The target is a DUF6471 domain-containing protein from Paraburkholderia caribensis.

Target sequence: MTKTSSSGNSSEYELTARLLLKKQLLEHKITYKELSARLARKGIQESPRTIAQKLMRGRFQMAFFLQCMRAIGVEKVTLQCVPIEEEEDGELVENQ

Starting nanobody, numbered sequentially: EVQLVESGGGLVQAGGSLRLSCVASGITSDDFYLAWYRQPPGNERDWVATIARRVKIYADSVKGRFTVSRDNAKNTLYLQMNSLEPEDTATYYCWDDENQIWGQGTLVTVSS

In silico complex, binder last:
Amino acid sequence: MTKTSSSGNSSEYELTARLLLKKQLLEHKITYKELSARLARKGIQESPRTIAQKLMRGRFQMAFFLQCMRAIGVEKVTLQCVPIEEEEDGELVENQ
Amino acid sequence: EVQLVESGGGLVQAGGSLRLSCVASGITSDDFYLAWYRQPPGNERDWVATIARRVKIYADSVKGRFTVSRDNAKNTLYLQMNSLEPEDTATYYCWDDENQIWGQGTLVTVSS
Repeated sequence: MTKTSSSGNSSEYELTARLLLKKQLLEHKITYKELSARLARKGIQESPRTIAQKLMRGRFQMAFFLQCMRAIGVEKVTLQCVPIEEEEDGELVENQ
Repeated sequence: EVQLVESGGGLVQAGGSLRLSCVASGITSDDFYLAWYRQPPGNERDWVATIARRVKIYADSVKGRFTVSRDNAKNTLYLQMNSLEPEDTATYYCWDDENQIWGQGTLVTVSS
């Protein structure tokens, strides 16, 4: 059994999505409270608690991600889709 | 009780390398959502790197020079710092996002 049930049942993709959005907030030193305020100025109602919950899940829609980027002033984002290692082929490696 | 203890800081010349350690005790989560921050003298604490499972992210200012890693058997988070610059001078802190706790910090001084 590989996944825990509490906060650890997120897939690698959900975790990566969470961290990609988190990185932008951390780089620009934007708290959830400040992000909430900026979104509100653009007519988007998201409380700081709701923002935290969306990041915790990592299942937010791409549209929400774009709203956040617009709110913090980011016009370009390069998404490096970090591969989950595909150890190929004949190798019987269940985990790394 | 979760506790974080950093070590490995010191004085190093520009261009040099240093490895910081953060020993985490009392953590029972399988996803060690841990991070490094740094606080330059007289400035705010800045995010440096985060690791969760195999996913690693870095601040743009350190990407390519710093590597975060961990040893789950030792409950230890590492920060390998290469090509150090004077601007990297700071107190480095370990942060546990789930429990919202900081370590005590370890001072890194990079001389020119």

Every structure and outcome here comes from computational prediction, and none is measured.

## Design 1: CDR1 and CDR2

Q: What does Y33T+A52G+I57Y+Y58F do to the starting nanobody?

A: The predicted effect is strongly negative. Before the edits, binder Y33 rests against target R18 and L19, binder A52 against target L15, and binder I57 against target L19 and K23. Binder Y58 has a backbone hydrogen bond to that same lysine. Shrinking positions 33 and 52 may remove useful packing, but the variant has no reliable pose to confirm it.

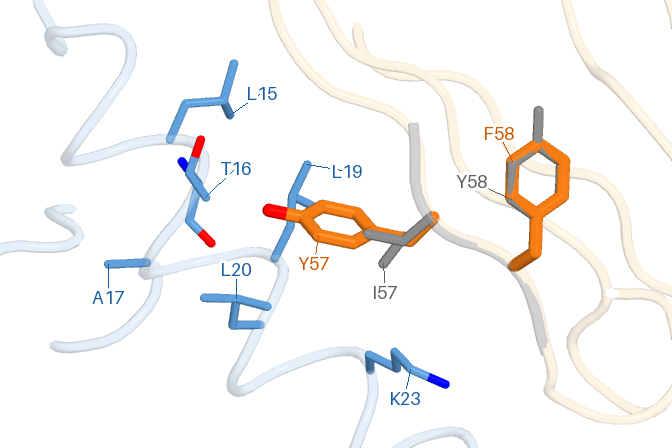
I57Y+Y58F overlaid on the earlier pose, with old side chains gray, new ones orange and target residues, including L19, L20 and K23, blue. Dashes in these pictures mark polar contacts in a single prediction; the description keeps to bonds found in a majority of the models.

## Design 2: Rings and a charge reversal

Q: How does Y33W+R53E+I57V+A59Y compare with the start?

A: Its predicted effect is negative. The edits enlarge the CDR1 ring beside target R18 and L19. In CDR2, they reverse the charge beside target L15, trim the side chain on target L19 and K23, and add bulk near target E27. The variant cannot be placed with confidence, so the cause stays open.

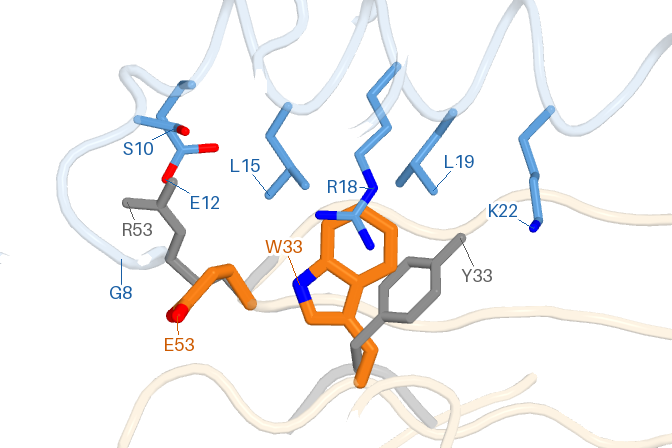
Y33W+R53E overlaid on the earlier pose, near target E12, L15, R18 and L19.

## Design 3: Neighbors in CDR2

Q: What about Y58N+A59Y?

A: This pair has a negative predicted effect, and the start remains the current lead. There, binder Y58 makes its backbone hydrogen bond to target K23, while binder A59 just grazes target E27. Moving the aromatic bulk along by one residue may disturb this stretch, though the new pose is too uncertain to tell.

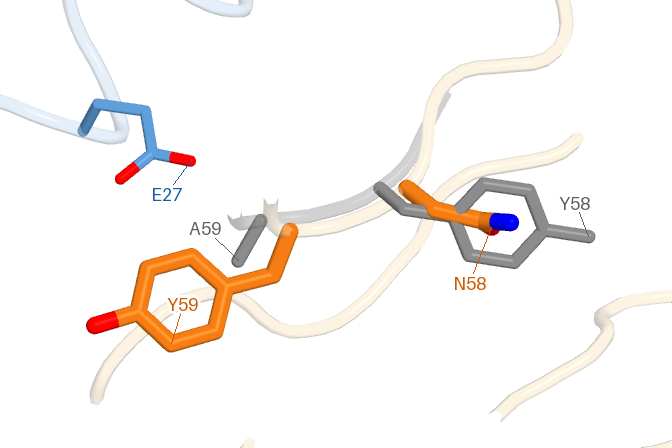
Y58N+A59Y overlaid on the earlier pose, beside target E27.

## Design 4: Moving an acid in CDR1

Q: What happens with D31V+Y33E?

A: The predicted effect is strongly positive, and this becomes the current lead. Where binder Y33 lay against target R18 and L19, E33 forms salt bridges with target R18 and K22 and packs against the lysine. The pose shifts, bringing binder F32 onto target L15 and pairing binder R54 with target E86.

Binder position 31 has no stable contact before or after. Matching an acid to basic residues one helical turn apart is therefore the likely explanation, although neither edit is tested alone.

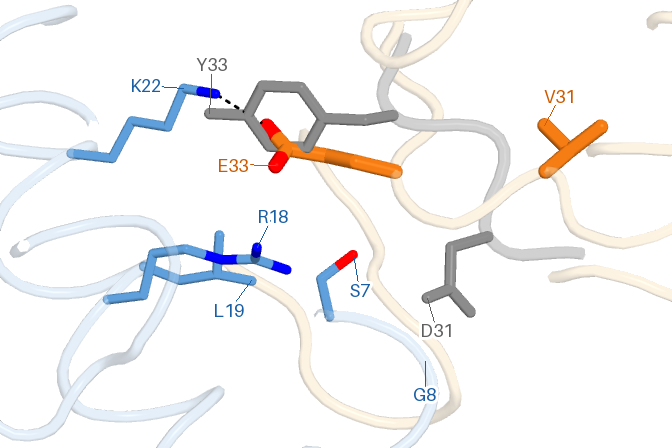
D31V+Y33E with target S7, G8, R18, L19 and K22.

## Design 5: Larger side chains

Q: How does the current lead respond to F32Y+A52F+V55L+A59Y?

A: With a strongly negative predicted effect. In CDR1, Y32 loses the packing that F32 had with target L15 and R18. In CDR2, L55 keeps the valine's partners, while F52 and Y59 make fuller contact with target L15 and E27, respectively.

The binder also moves: its R54 trades target E86 for E85, and its Y58 loses the backbone hydrogen bond to target K23. The added bulk may buy local contact at the expense of overall fit.

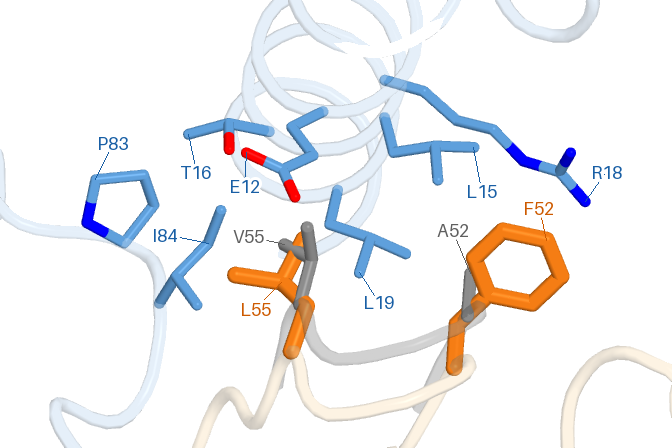
A52F+V55L with target residues including L15, T16, R18 and L19.

## Design 6: CDR1 and CDR3

Q: What comes of I27Q+S29N+D30L+D97Y?

A: The predicted effect comes out negative. The edited CDR1 positions make no lasting contact in either version. In CDR3, D97 gives up a salt bridge with target K22, and the tyrosine lies against target L19, K22 and K23 instead.

In the altered pose, binder Y37 reaches target L26 and E27, but binder F32 leaves target L15 and binder E44 loses its salt bridge with target K29. The new contacts may not repay the lost charge pairs.

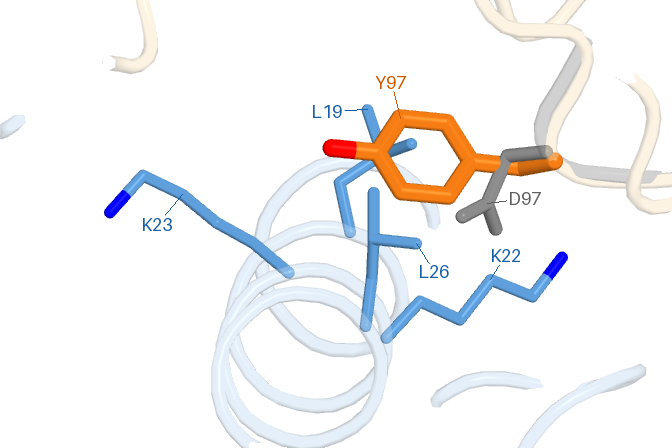
D97Y near target L19, K22, K23 and L26, with the old binder overlaid on the new pose.

## Design 7: Early CDR1

Q: Does I27T+S29M make a difference?

A: The predicted effect is about neutral, so the current lead stays. Neither binder position engages the target consistently, before or after. The pose moves, but these side chains seem to matter little to the interface.

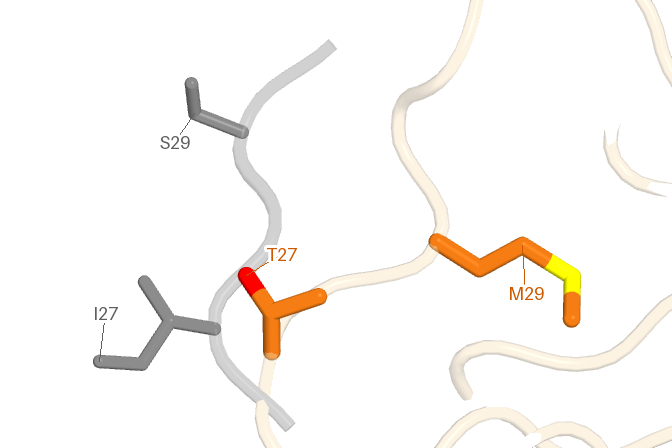
I27T+S29M, with the old binder overlaid on the new pose and no target residue close enough to draw.

## Design 8: Across the CDRs

Q: Where does T28I+F32T+A52F+E98D land?

A: Its predicted effect is strongly negative. Binder position 32 loses its hold on target L15 and R18, and the new binder F52 meets those residues instead. The pose shifts, and binder E33 stops packing against target K22. Binder positions 28 and 98 remain without stable contacts.

Design 5 also carries A52F, which suggests that a ring is too large here. Both designs also replace binder F32, however, so the blame cannot be assigned.

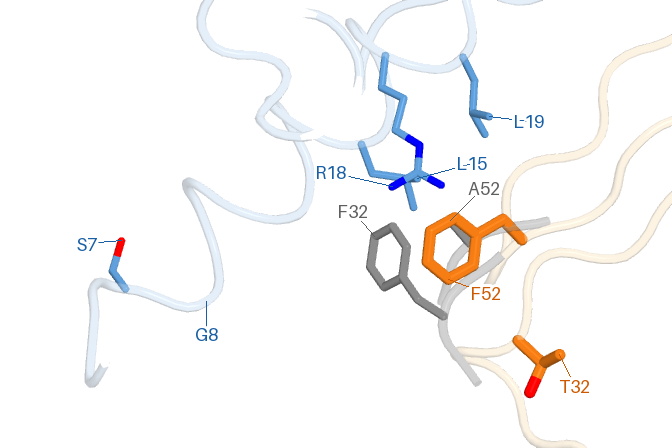
F32T+A52F with target S7, G8, L15, R18 and L19.

## Design 9: Positions 32, 33 and 57

Q: What follows from F32Y+E33S+I57L?

A: A strongly negative predicted effect. In the current lead, binder F32 covers target L15 and R18, binder E33 pairs with target R18 and K22, and binder I57 sits on target L19 and K23. Serine cannot form those salt bridges, a plausible cost, but no dependable pose emerges to show the new contacts.

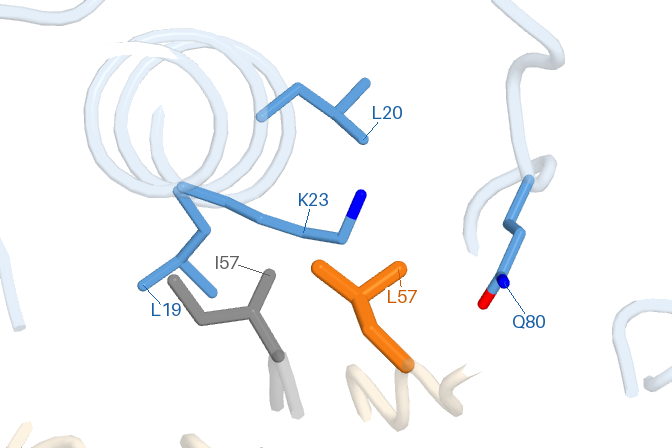
I57L with target L19, L20, K23 and Q80.

## Design 10: A ring and several acids

Q: How does F32E+I57F+D97E+E98D fare?

A: The predicted effect is positive, making this the current lead. In CDR2, F57 keeps the isoleucine's contacts with target L19 and K23 and extends to target T16, L20 and Q80. A flat, nonpolar ring plausibly suits this leucine-bearing helix surface. Next door, binder K56 gains a backbone hydrogen bond to target Q80.

In CDR3, E97 preserves the salt bridge with target K22, and D98 adds a hydrogen bond to target S6. There are losses too: binder E32 only skims the surface that F32 covered, and binder R54 parts from target E86. All the edits carry forward, with their separate contributions unresolved.

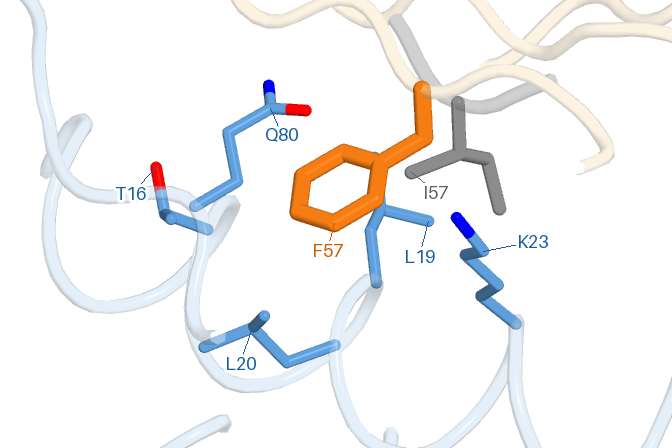
I57F with target T16, L19, L20, K23 and Q80.

## Design 11: Fewer charges

Q: What does D30N+V31Y+E33N+R53L bring?

A: Here the predicted effect is negative. Binder N33 merely brushes target R18, where E33 had salt bridges with target R18 and K22. Binder L53 still meets target L15 but lacks the arginine's hydrogen bond to the backbone of target S10. Binder N30 and Y31 find no regular partners, so the lost polar interactions are the likeliest cause.

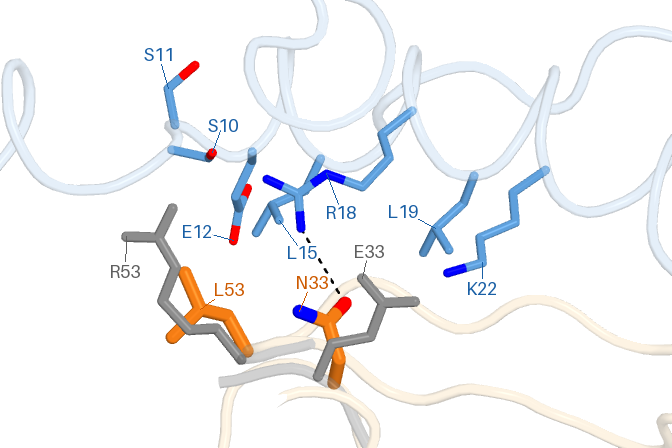
E33N+R53L with target residues including S10, L15, R18 and K22.

## Design 12: CDR2 and CDR3

Q: What is the result of A52V+E97D?

A: The predicted effect is strongly negative. Binder D97 retains the salt bridge with target K22, but binder position 52 moves from target L15 to L19 as the pose changes. Nearby packing disappears: binder T50 leaves target L19, binder R53 leaves target L15, and binder V55 exchanges target T16 for I84. In this background, the pair appears to unseat CDR2.

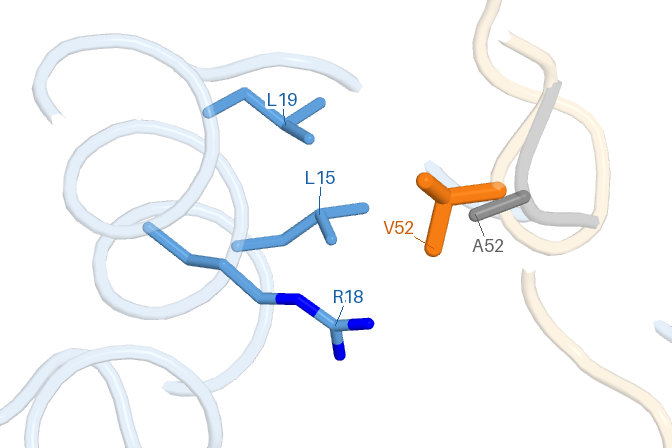
A52V near target L15, R18 and L19, with the old binder overlaid on the new pose.

## Design 13: Positions 30 and 50

Q: And D30Y+T50R?

A: This has a strongly negative predicted effect. Binder T50, in CDR2, rests on target L19. The longer arginine also reaches target K22 and L26, putting its positive charge beside the lysine's. That repulsion may outweigh a new hydrogen bond between binder W47 and target E27 in the shifted pose. Binder Y30 makes no sustained contact.

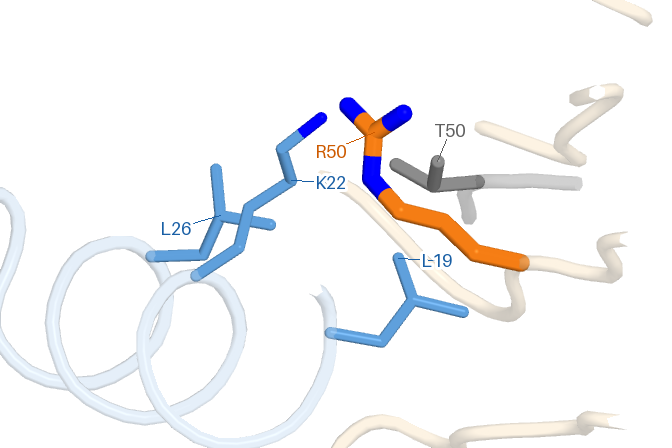
T50R with target L19, K22 and L26.

## Design 14: Two leucines

Q: What changes with D30L+N99L?

A: Very little: the predicted effect is roughly neutral, and the edits are not kept. Binder D30 has only glancing contact with target K3 and T4, and binder N99 has no stable partner. Neither leucine settles against the target, so their nonpolar surface seems to go unused.

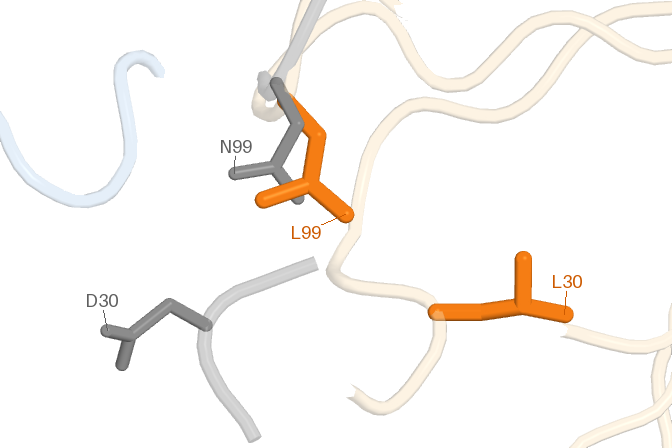
D30L+N99L, with the old binder overlaid on the new pose and no target residue near enough to show.

## Design 15: A larger ring among other edits

Q: How does I27V+F57W+D98Q+N99E turn out?

A: Its predicted effect is strongly negative. Binder W57 keeps most of the phenylalanine's partners but loses target T16, and binder Q98 lacks the hydrogen bond to target S6. Binder positions 27 and 99 stay unengaged.

As the pose moves, binder R53 switches its hydrogen bond from target S10 to S11, binder V55 leaves target T16, and binder Y58 loses its backbone bond to target K23. Tryptophan may be too bulky here, though the CDR3 edits could also contribute.

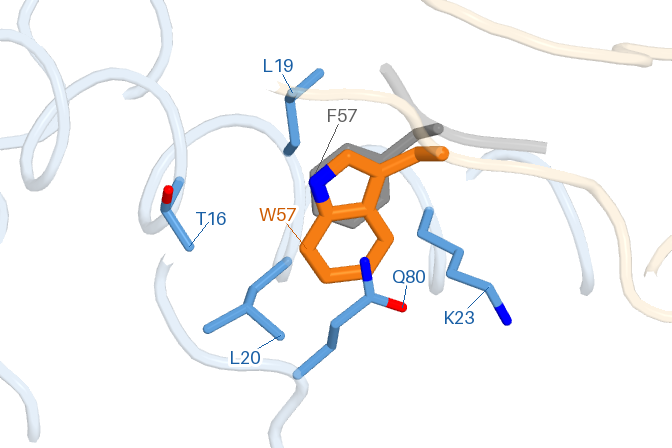
F57W with target T16, L19, L20, K23 and Q80.

## Design 16: One edit per CDR

Q: What does E32T+A52V+E97D do?

A: The predicted effect is positive, and this becomes the current lead. Binder V52 stays on target L15, as the alanine did, and binder D97 keeps the salt bridge with target K22. Binder V31 gains packing with target S7, and framework R45 gains a backbone hydrogen bond to target K29.

Only E32T separates this from design 12, so that edit turns the outcome around in this combination. Its own contacts do not explain why: binder E32 lightly touches target S7, G8, L15 and R18, while T32 just grazes target S5. The smaller, uncharged residue may let the neighboring loops sit differently.

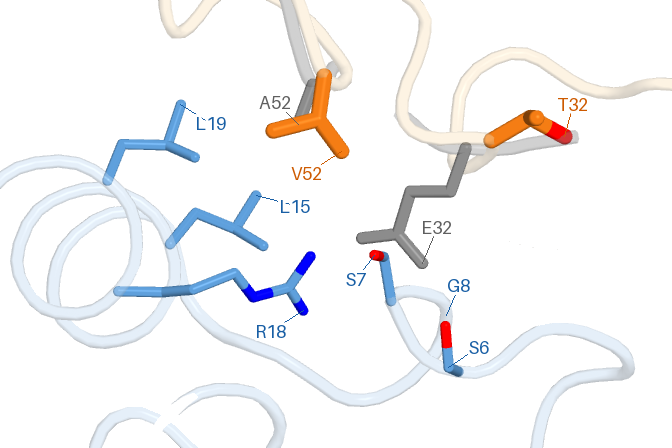
E32T+A52V with target S6, S7, G8, L15, R18 and L19.

## What this target wants

Design 16 is the best overall, with a strongly positive predicted effect relative to the start. Its net edits are D31V+F32T+Y33E+A52V+I57F+E98D.

Final sequence: EVQLVESGGGLVQAGGSLRLSCVASGITSDVTELAWYRQPPGNERDWVATIVRRVKFYADSVKGRFTVSRDNAKNTLYLQMNSLEPEDTATYYCWDDDNQIWGQGTLVTVSS

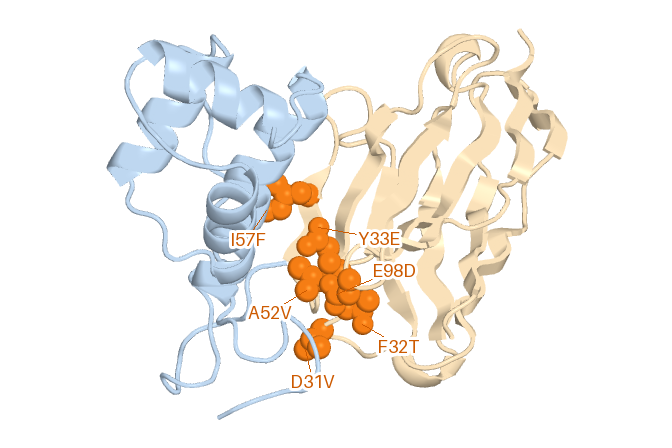
The final complex, with the target pale blue, the binder pale orange and side chains that differ from the start as orange spheres.

The predictions favor acids facing the basic residues of the target helix. Binder E33 pairs with target R18 and K22, and either aspartate or glutamate at binder position 97 can also reach that lysine.

Beside these charges, they favor nonpolar side chains of the appropriate size. Binder F57 spans target T16, L19, L20, K23 and Q80, while the compact binder residues T50, V52 and V55 cover target L15 and L19. Valine at binder position 52 is favored with threonine at 32, but not with glutamate there.

Polar contacts complete the modelled interface: binder D98 with target S6, binder R53 with target S10, and binder R54 with target E12. The framework takes part too, though no design edits it. Binder E44 and D46 pair with target K29, binder D60 pairs with target K23, and binder W47 lies across target K23, L26 and E27.

The predictions disfavor designs with a neutral residue at binder position 33 or 97, arginine at 50, phenylalanine at 52, tryptophan at 57 or tyrosine at 59. Each is tried alongside other changes, so these are cautions rather than separately established rules.